# Mutating an antibody Fv against a Vibrio DUF1488 family protein

The target was a DUF1488 family protein from Vibrio: MSEWNFENSDRWYQVDPEQIKFDGEFNGIRCVFAVSVSEINDHFNSYDSRANAEENFDENQSFFYDLAIEAADGDEPEFDDDEPYFHFIDL

The starting Fv, with heavy and light chains each numbered sequentially, was: VH: QVQLVQSGAEVKKPGASVKVSCKASGYTFTSYNIHWVRQAPGQGLEWMGYIGRNGGKTKYHQNFKDRVTMTRDTSISTAYMELSRLRSDDTAVYYCARLGPFRSSGGGFAYWGQGTTVTVSS VL: DIVMSQSPSSLSASVGDRVTITCKSSQSLSDKNGKVNFLAWYQQKPGKSPKLLIYWASTRASGVPDRFSGSGSGTDFTLTISSLQPEDFATYYCQQYKKLYTFGQGTKLEIK

A model of the two together, with the target as the first chain:
């Protein structure tokens, strides 16, 4: 049974590259995820802007949370500023 | 049944290079990095670096970055570690290793190759 | 690099003994919330590859007997074997994975 918790997830925008980042917890352990702004907008058929990517993320949070769980369960994490549990999500 | 199977033992002279292979099976090869860890006779474990699971990014420990090259061939699920300008203190067993799944290993090295002995002697 | 120091370097013990091995790091291994420690323990028998025993400082890997337990936080960590068995004679390594990877120098556990 999954012990993932996204109830207190934050999301934030980051440049270079343009990404929406967000976090979740597995048994209290913080994991961070990133998804490309342009990939979000392409997926939802929206004009490629930060505002649209944030709106598409906010309106479809459960979709992104499910992808985050898949990445964490199936892929080795990468370091992001020495964060041990960081994943890129590809759409 | 994740398996990492390494190439056989090597004997080299100082100044030569060695290339060790690590063939992976039992999982999606592009989902995990292949790490390399060595162990000199009677000594502890020393992390050398990894070849990235996607895109071929590498990360090398500073002690090796000028002499090591880590590569992979995704078509045959095989990673390689090449160490150049060998010296006698490079004599060691070289392991490839993979992290276990996050939920069951927390970022620990759950899977290891059998090791490849490299002997460097004049 | 985060330096990992183990103590003792070696010890002799009998079957049934309680054994304690310590590991100290040069920097804190805890996350920013203090909830998890990025510390693992490995067992290695002669001629064999290391075997993961403990991760997150205190969580046993699958198939590891409950006589093995890990404890500690921050910079000070302990591996305990509560009742030593004949198959437990090996070398034990701690390892940090907060900033890349560093192993302790090892503790050799011998039968007396």
């Amino acid at each position: 049974m999954s012990e993932w918790n996204f109830e207190n997830s934050d999301r934030w925008y980051q440049v270079d590259p343009e990404q929406i980042k967000f976090d979740g917890e597995f048994n209290g352990i913080r994991c961070v995820f990133a998804v490309s702004v342009s990939e979000i907008n392409d997926h939802f058929n929206s004009y490629d802007s930060r505002a649209n990517a944030e709106e598409n993320f906010d309106e479809n949070q459960s979709f992104f949370y499910d992808l985050a769980i898949e990445a964490a369960d199936g892929d080795e994490p990468e370091f992001d500023d020495d964060e041990p549990y960081f994943h890129f999500i590809d759409l | 049944q994740v398996q990492l199977v390494q190439s056989g033992a090597e004997v080299k002279k100082p100044g030569a290079s060695v290339k060790v292979s690590c063939k992976a099976s039992g999982y999606t090869f592009t989902s995990y990095n292949i790490h390399w860890v060595r162990q000199a006779p009677g000594q502890g474990l020393e992390w050398m670096g990894y070849i990235g699971r996607n895109g071929g990014k590498t990360k090398y420990h500073q002690n090796f970055k000028d002499r090591v090259t880590m590569t992979r061939d995704t078509s045959i699920s095989t990673a390689y570690m090449e160490l150049s300008r060998l010296r006698s203190d490079d004599t060691a067993v070289y392991y490839c290793a993979r992290l276990g799944p996050f939920r069951s290993s927390g970022g620990g090295f759950a899977y290891w190759g059998q090791g490849t002995t490299v002997t460097v002697s004049s | 690099d985060i330096v990992m120091s183990q103590s003792p370097s070696s010890l002799s013990a009998s079957v049934g003994d309680r054994v304690t091995i310590t590991c100290k790091s040069s920097q804190s291994l805890s996350d920013k919330n203090g909830k998890v420690n990025f510390l693992a323990w490995y067992q290695q028998k002669p001629g064999k590859s290391p075997k993961l025993l403990i991760y997150w400082a205190s969580t046993r890997a699958s198939g590891v007997p409950d006589r093995f337990s890990g404890s500690g936080s921050g910079t000070d960590f302990t591996l305990t074997i509560s009742s030593l068995q004949p198959e437990d004679f090996a070398t034990y390594y701690c390892q940090q994975y907060k900033k890349l990877y560093t192993f302790g120098q090892g503790t050799k556990l011998e039968i007396k």

All structures and effects on binding described here were computed from a model's assessment of the interface, and none was measured.

## CDR-H3 and the neighboring light-chain loops

In round 1, the binder bearing heavy R103->I was predicted to perform like the starting design, which remained the parent sequence. In CDR-H3, the arginine had rested against target F26 and D73 and formed a salt bridge with D73. Isoleucine gave up the bridge but still touched both residues, suggesting that packing mattered more here than charge.

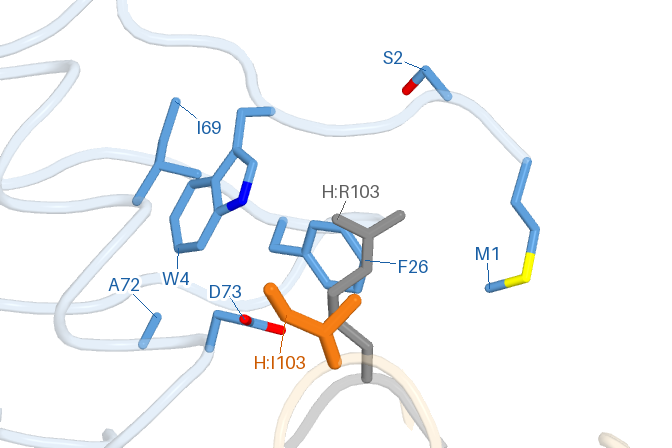
Heavy R103->I near target F26 and D73, with the old side chain in gray, the new one in orange and target residues in blue. Each close-up shows one of several predicted models, with close polar atoms joined by dashes; a bond that most other predictions lack is treated as absent in the text.

Given heavy L99->R in round 2, the binder was expected to bind about as well as before, and the mutation was not kept. This CDR-H3 leucine had lain against target E76, whereas arginine hydrogen-bonded to the backbone of target D75. CDR-H1 contacts shifted too: heavy S31 lost its hydrogen bonds to target D75 and E76, heavy Y32 exchanged contact with E76 for D73, heavy N33 gained a backbone bond to G74, and heavy H35 packed against E76. The gains and losses may have canceled.

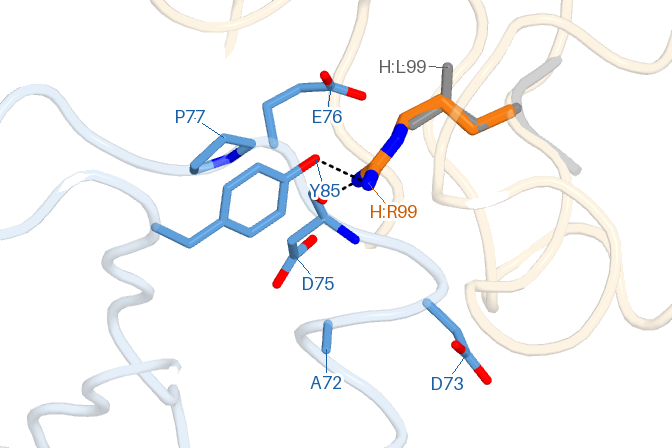
Heavy L99->R near target D75 and E76, with the old binder superimposed on the new pose.

Round 3 assessed light V36->L, whose predicted binding was far weaker than that of the parent sequence. The CDR-L1 valine had packed against target I29, but the variant could not be placed reliably on the target. Leucine is also hydrophobic, so its longer reach or different branching may have spoiled a close fit.

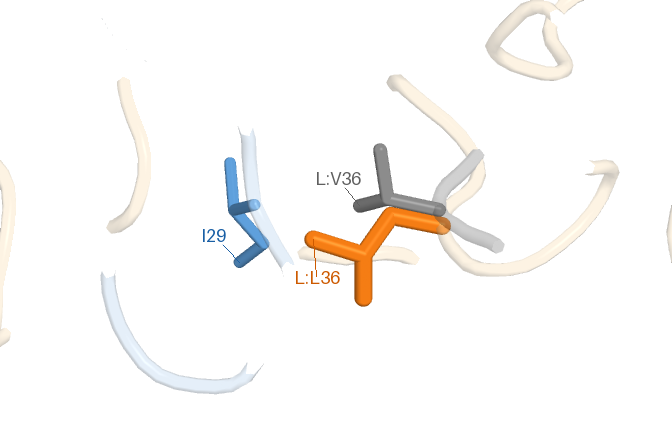
Light V36->L beside target I29, with the variant laid onto the parent's pose.

When heavy G106->L was introduced in round 4, modelled binding was greatly weakened. The backbone of this CDR-H3 glycine had hydrogen-bonded to target Y85, and no dependable arrangement emerged with leucine. Glycine needs little room and permits unusual backbone angles, either of which the loop may have required.

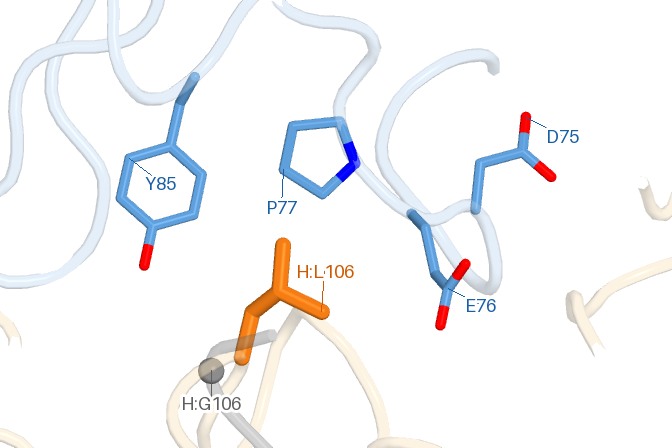
Heavy G106->L near target D75, E76, P77 and Y85.

In round 5, the heavy F102->Y variant's predicted binding fell far below that of the parent sequence. The CDR-H3 phenylalanine had nestled among target W4, F26, I29, C31, A72 and Y85. With tyrosine, the binder's position became uncertain. A plausible explanation was the cost of burying a hydroxyl in this largely nonpolar pocket.

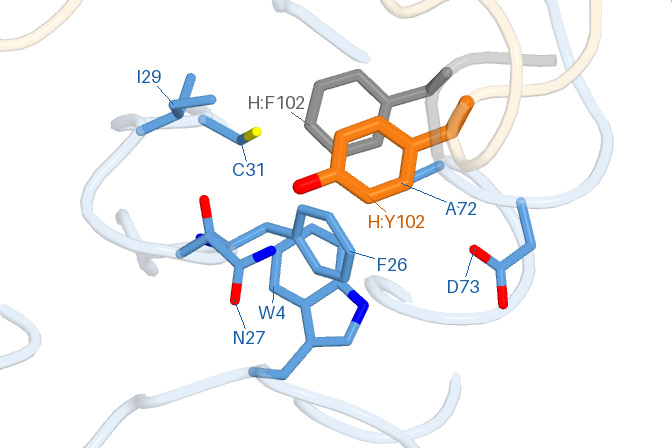
Heavy F102->Y among target W4, F26, I29 and C31, with the variant laid onto the parent's pose.

The binder bearing light W56->F underperformed the parent sequence in the round 6 prediction. In CDR-L2, tryptophan had covered target F26 and I29 and hydrogen-bonded to target Y85. Phenylalanine offers a smaller surface and no side-chain donor, which could account for the decline, although the variant's structure was too uncertain to confirm it.

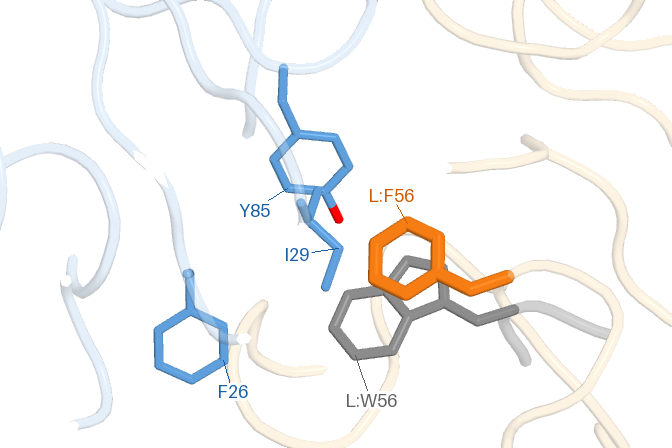
Light W56->F beside target F26, I29 and Y85.

## CDR-H2 and the flanks of CDR-H3

With heavy K57->Y in round 7, the binder was expected to bind less well, so the starting design remained the parent sequence. This CDR-H2 lysine had made no persistent contact with the target, and the variant had no well-defined placement. The contacts did not explain the result, though removing a positive charge near an acidic surface may have contributed.

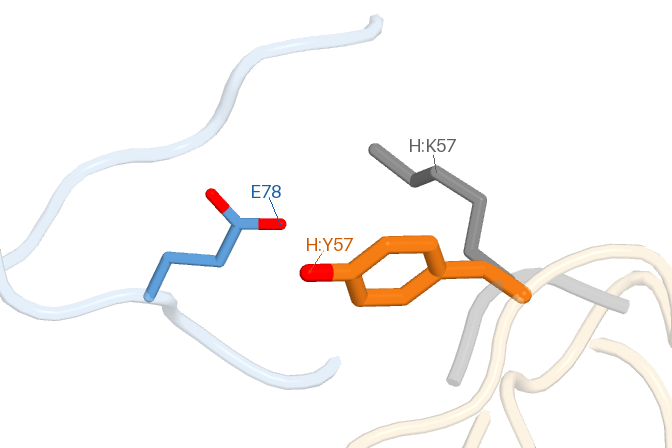
Heavy K57->Y shown with target E78.

Round 8 examined heavy G107->T, and its computed binding was far stronger, making this variant the new parent sequence. The CDR-H3 glycine had only grazed target Y85. Threonine packed against target P77 and Y85 and hydrogen-bonded to Y85. Its compact side chain, carrying both a methyl and a hydroxyl, appeared to fill space beside these rings that glycine had left empty.

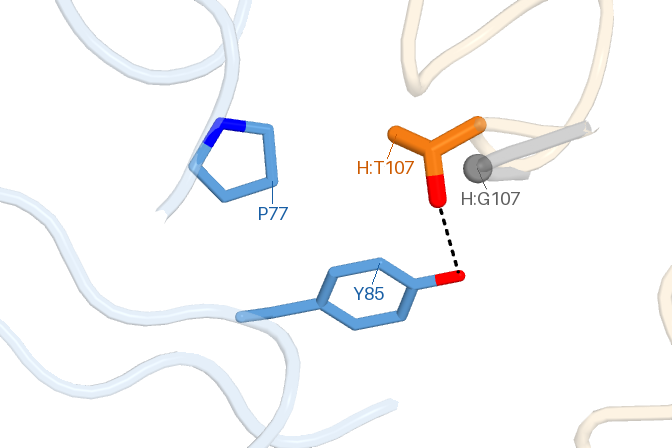
Heavy G107->T beside target P77 and Y85.

When heavy L99->R was introduced again in round 9, now alongside heavy T107, predicted binding was weakened. Arginine preserved leucine's packing against target E76 and added a salt bridge to it, so the contacts alone did not account for the loss. Stripping water from a large charged group may have cost as much as the new interaction repaid, or more. In neither parent was arginine an advantage.

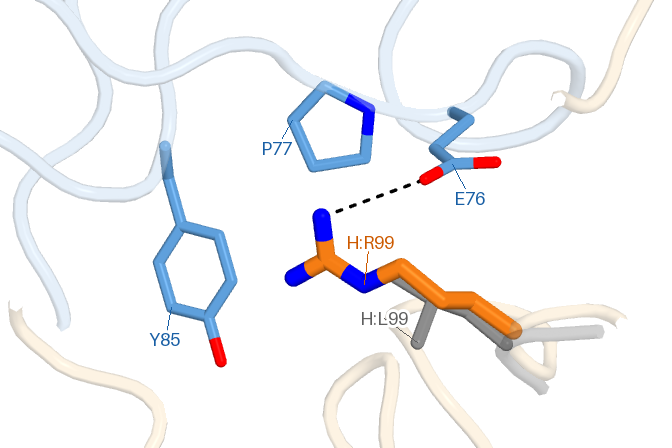
Heavy L99->R near target E76, P77 and Y85.

## CDR-L3 and CDR-H1

In round 10, the light Y97->S variant's modelled binding fell far short of that of the parent sequence. The CDR-L3 tyrosine had merely brushed target F79, P84 and Y85, yet with serine the complex could not be modelled with confidence. Such slight contacts hardly explained so large a loss, but the larger side chain may have supported the surrounding loops.

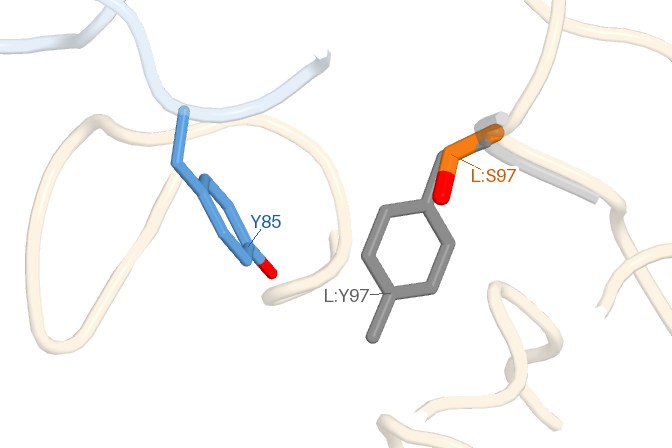
Light Y97->S near target Y85, with the variant laid onto the parent's pose.

The binder bearing heavy S31->N, in round 11, was predicted to perform far worse than the parent sequence. In CDR-H1, serine had hydrogen-bonded to target D75 and to the backbone of G74, while its own backbone paired with that of target E76. Asparagine retained the bonds to G74 and E76 but lost the one to D75. Although polar, its longer amide probably could not reproduce the hydroxyl's geometry.

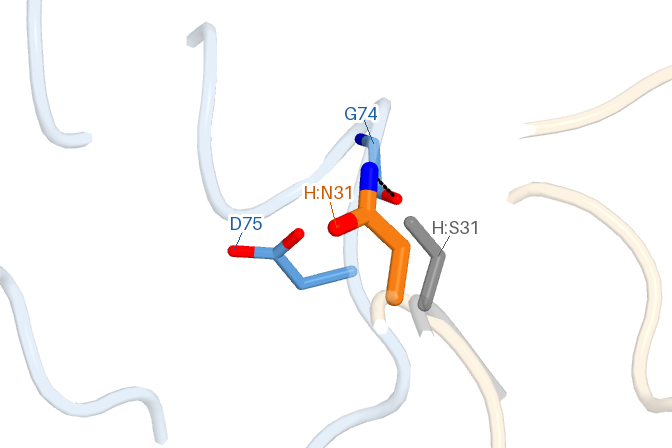
Heavy S31->N beside target G74 and D75.

## Heavy-chain contacts with the nonpolar pocket and acidic loop

Given heavy R103->N in round 12, the binder was expected to bind far more weakly. Arginine had supplied packing against target F26 and D73 as well as the salt bridge, while asparagine yielded no trustworthy pose. Since isoleucine had been tolerated, albeit in the earlier parent, the loss of nonpolar surface was a likelier cause than the loss of charge.

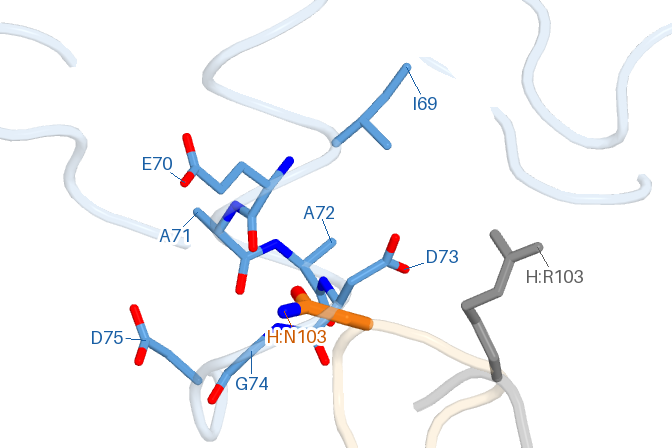
Heavy R103->N near target residues I69 through D75, with the variant laid onto the parent's pose.

Round 13 assessed heavy F102->I, whose predicted binding was weaker than that of the parent sequence. Phenylalanine had reached target W4, F26, I29, C31 and Y85, but isoleucine reached only F26 and Y85. A new contact between heavy Y32 and target G74 evidently did not compensate. Together with the tyrosine result, this suggested a pocket suited to a wholly nonpolar aromatic ring.

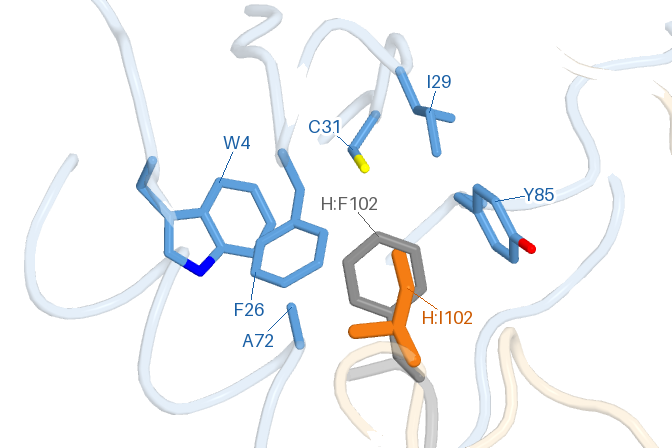
Heavy F102->I among target W4, F26, I29, C31 and Y85.

When heavy S31->F was introduced in round 14, computed binding dropped sharply. The ring lay against target D75 and the backbone bond to target E76 survived, but serine's hydrogen bonds to G74 and D75 disappeared. Heavy R53 gained a bond to the E76 backbone without rescuing the variant. Both replacements of heavy S31 had now lost the D75 hydrogen bond, pointing to its importance.

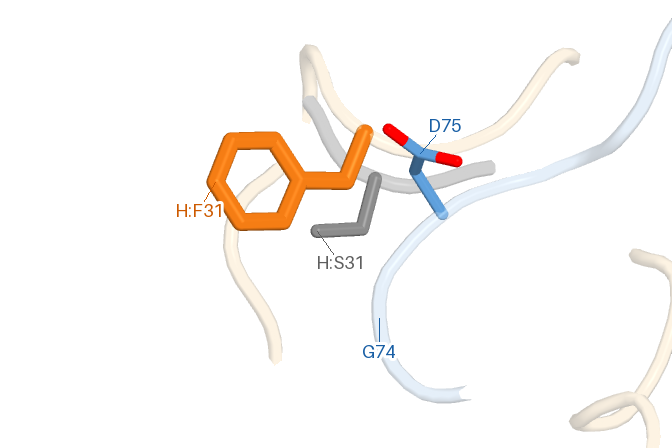
Heavy S31->F beside target G74 and D75.

## Around target P84 and Y85

In round 15, the heavy T107->F variant's predicted binding lagged far behind that of the parent sequence. Phenylalanine kept the packing against target P77 and Y85 and extended to H87, but lost the hydrogen bond to Y85. Heavy R53 again gained a bond to the target E76 backbone. With threonine favored over both glycine and phenylalanine, this space seemed to suit a small side chain, perhaps a polar one.

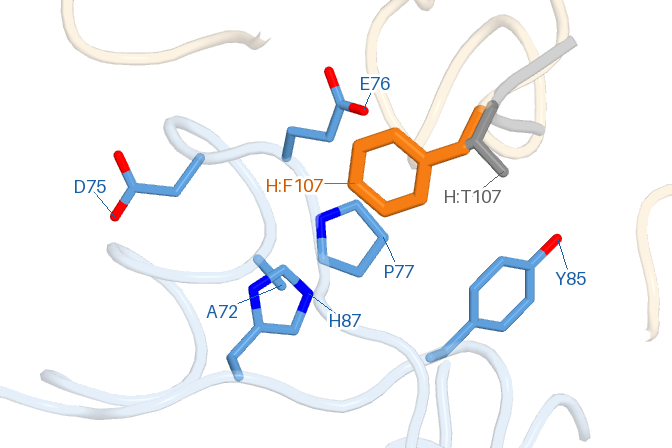
Heavy T107->F near target P77, Y85 and H87.

The binder bearing light F38->I underperformed the parent sequence by a wide margin in the round 16 prediction. At this CDR-L1 position, both residues touched target P84 and Y85, so no lost partner explained the difference. A flat aromatic face may have fitted the proline and tyrosine rings better than a branched chain did.

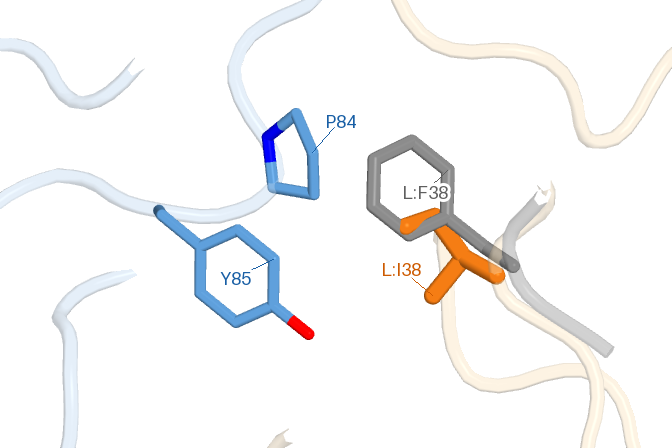
Light F38->I beside target P84 and Y85.

Given light Y97->K in round 17, the binder was expected to bind better, and the mutation was kept. Like tyrosine, lysine only skimmed target F79, P84 and Y85, while heavy T107 lost its hydrogen bond to Y85, so the contacts left the gain unexplained. Lysine's long chain may have preserved support that serine could not, while its charge complemented the acidic target. The result also suggested that threonine's value did not rest on its hydrogen bond alone.

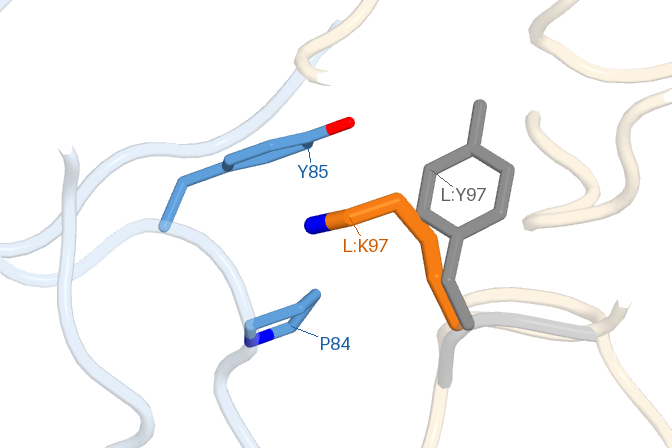
Light Y97->K near target P84 and Y85.

## What the target wants from a binder

The best design overall combined heavy G107->T with light Y97->K: VH: QVQLVQSGAEVKKPGASVKVSCKASGYTFTSYNIHWVRQAPGQGLEWMGYIGRNGGKTKYHQNFKDRVTMTRDTSISTAYMELSRLRSDDTAVYYCARLGPFRSSGTGFAYWGQGTTVTVSS VL: DIVMSQSPSSLSASVGDRVTITCKSSQSLSDKNGKVNFLAWYQQKPGKSPKLLIYWASTRASGVPDRFSGSGSGTDFTLTISSLQPEDFATYYCQQKKKLYTFGQGTKLEIK

It was predicted to bind far better than the starting design, although its interface was modelled with only moderate confidence.

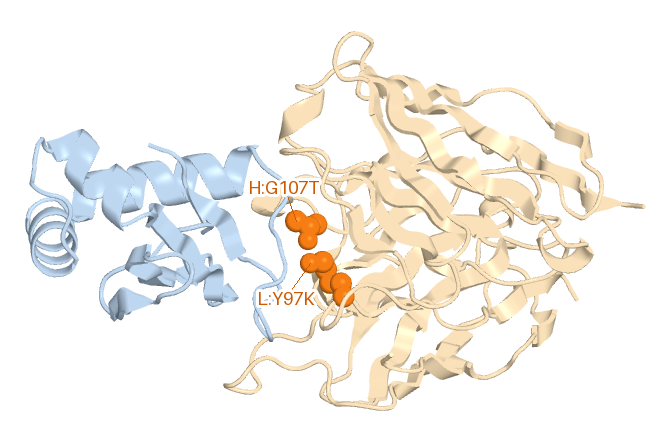
The whole final complex, with the target in pale blue, the binder in pale orange and the side chains of heavy T107 and light K97 as orange spheres.

On the target's nonpolar surface, the predictions favored phenylalanine at heavy 102, with neither an added hydroxyl nor a smaller aliphatic substitute. Nearby, they favored valine at light 36, tryptophan at light 56, and a side chain with substantial nonpolar surface, such as arginine or isoleucine, at heavy 103. Around target Y85, they preferred glycine at heavy 106, compact threonine at heavy 107, an aromatic ring at light 38 and lysine at light 97.

Along the acidic stretch from target G74 to E76, the predictions favored serine's small hydroxyl at heavy 31 and gave no reason to replace leucine at heavy 99. Heavy N33, H35 and R53 also made polar contacts there, and light L100 and Y101 covered target F79, but these positions were never varied.

The changes to avoid, on the same computed evidence, were larger side chains at heavy 31, heavy 106 and light 36, aromatic rings at heavy 57 and 107, and short polar residues at heavy 103 and light 97. Overall, the predictions favored side chains of well-matched size and shape, and an added salt bridge or a wider reach did not by itself improve a design.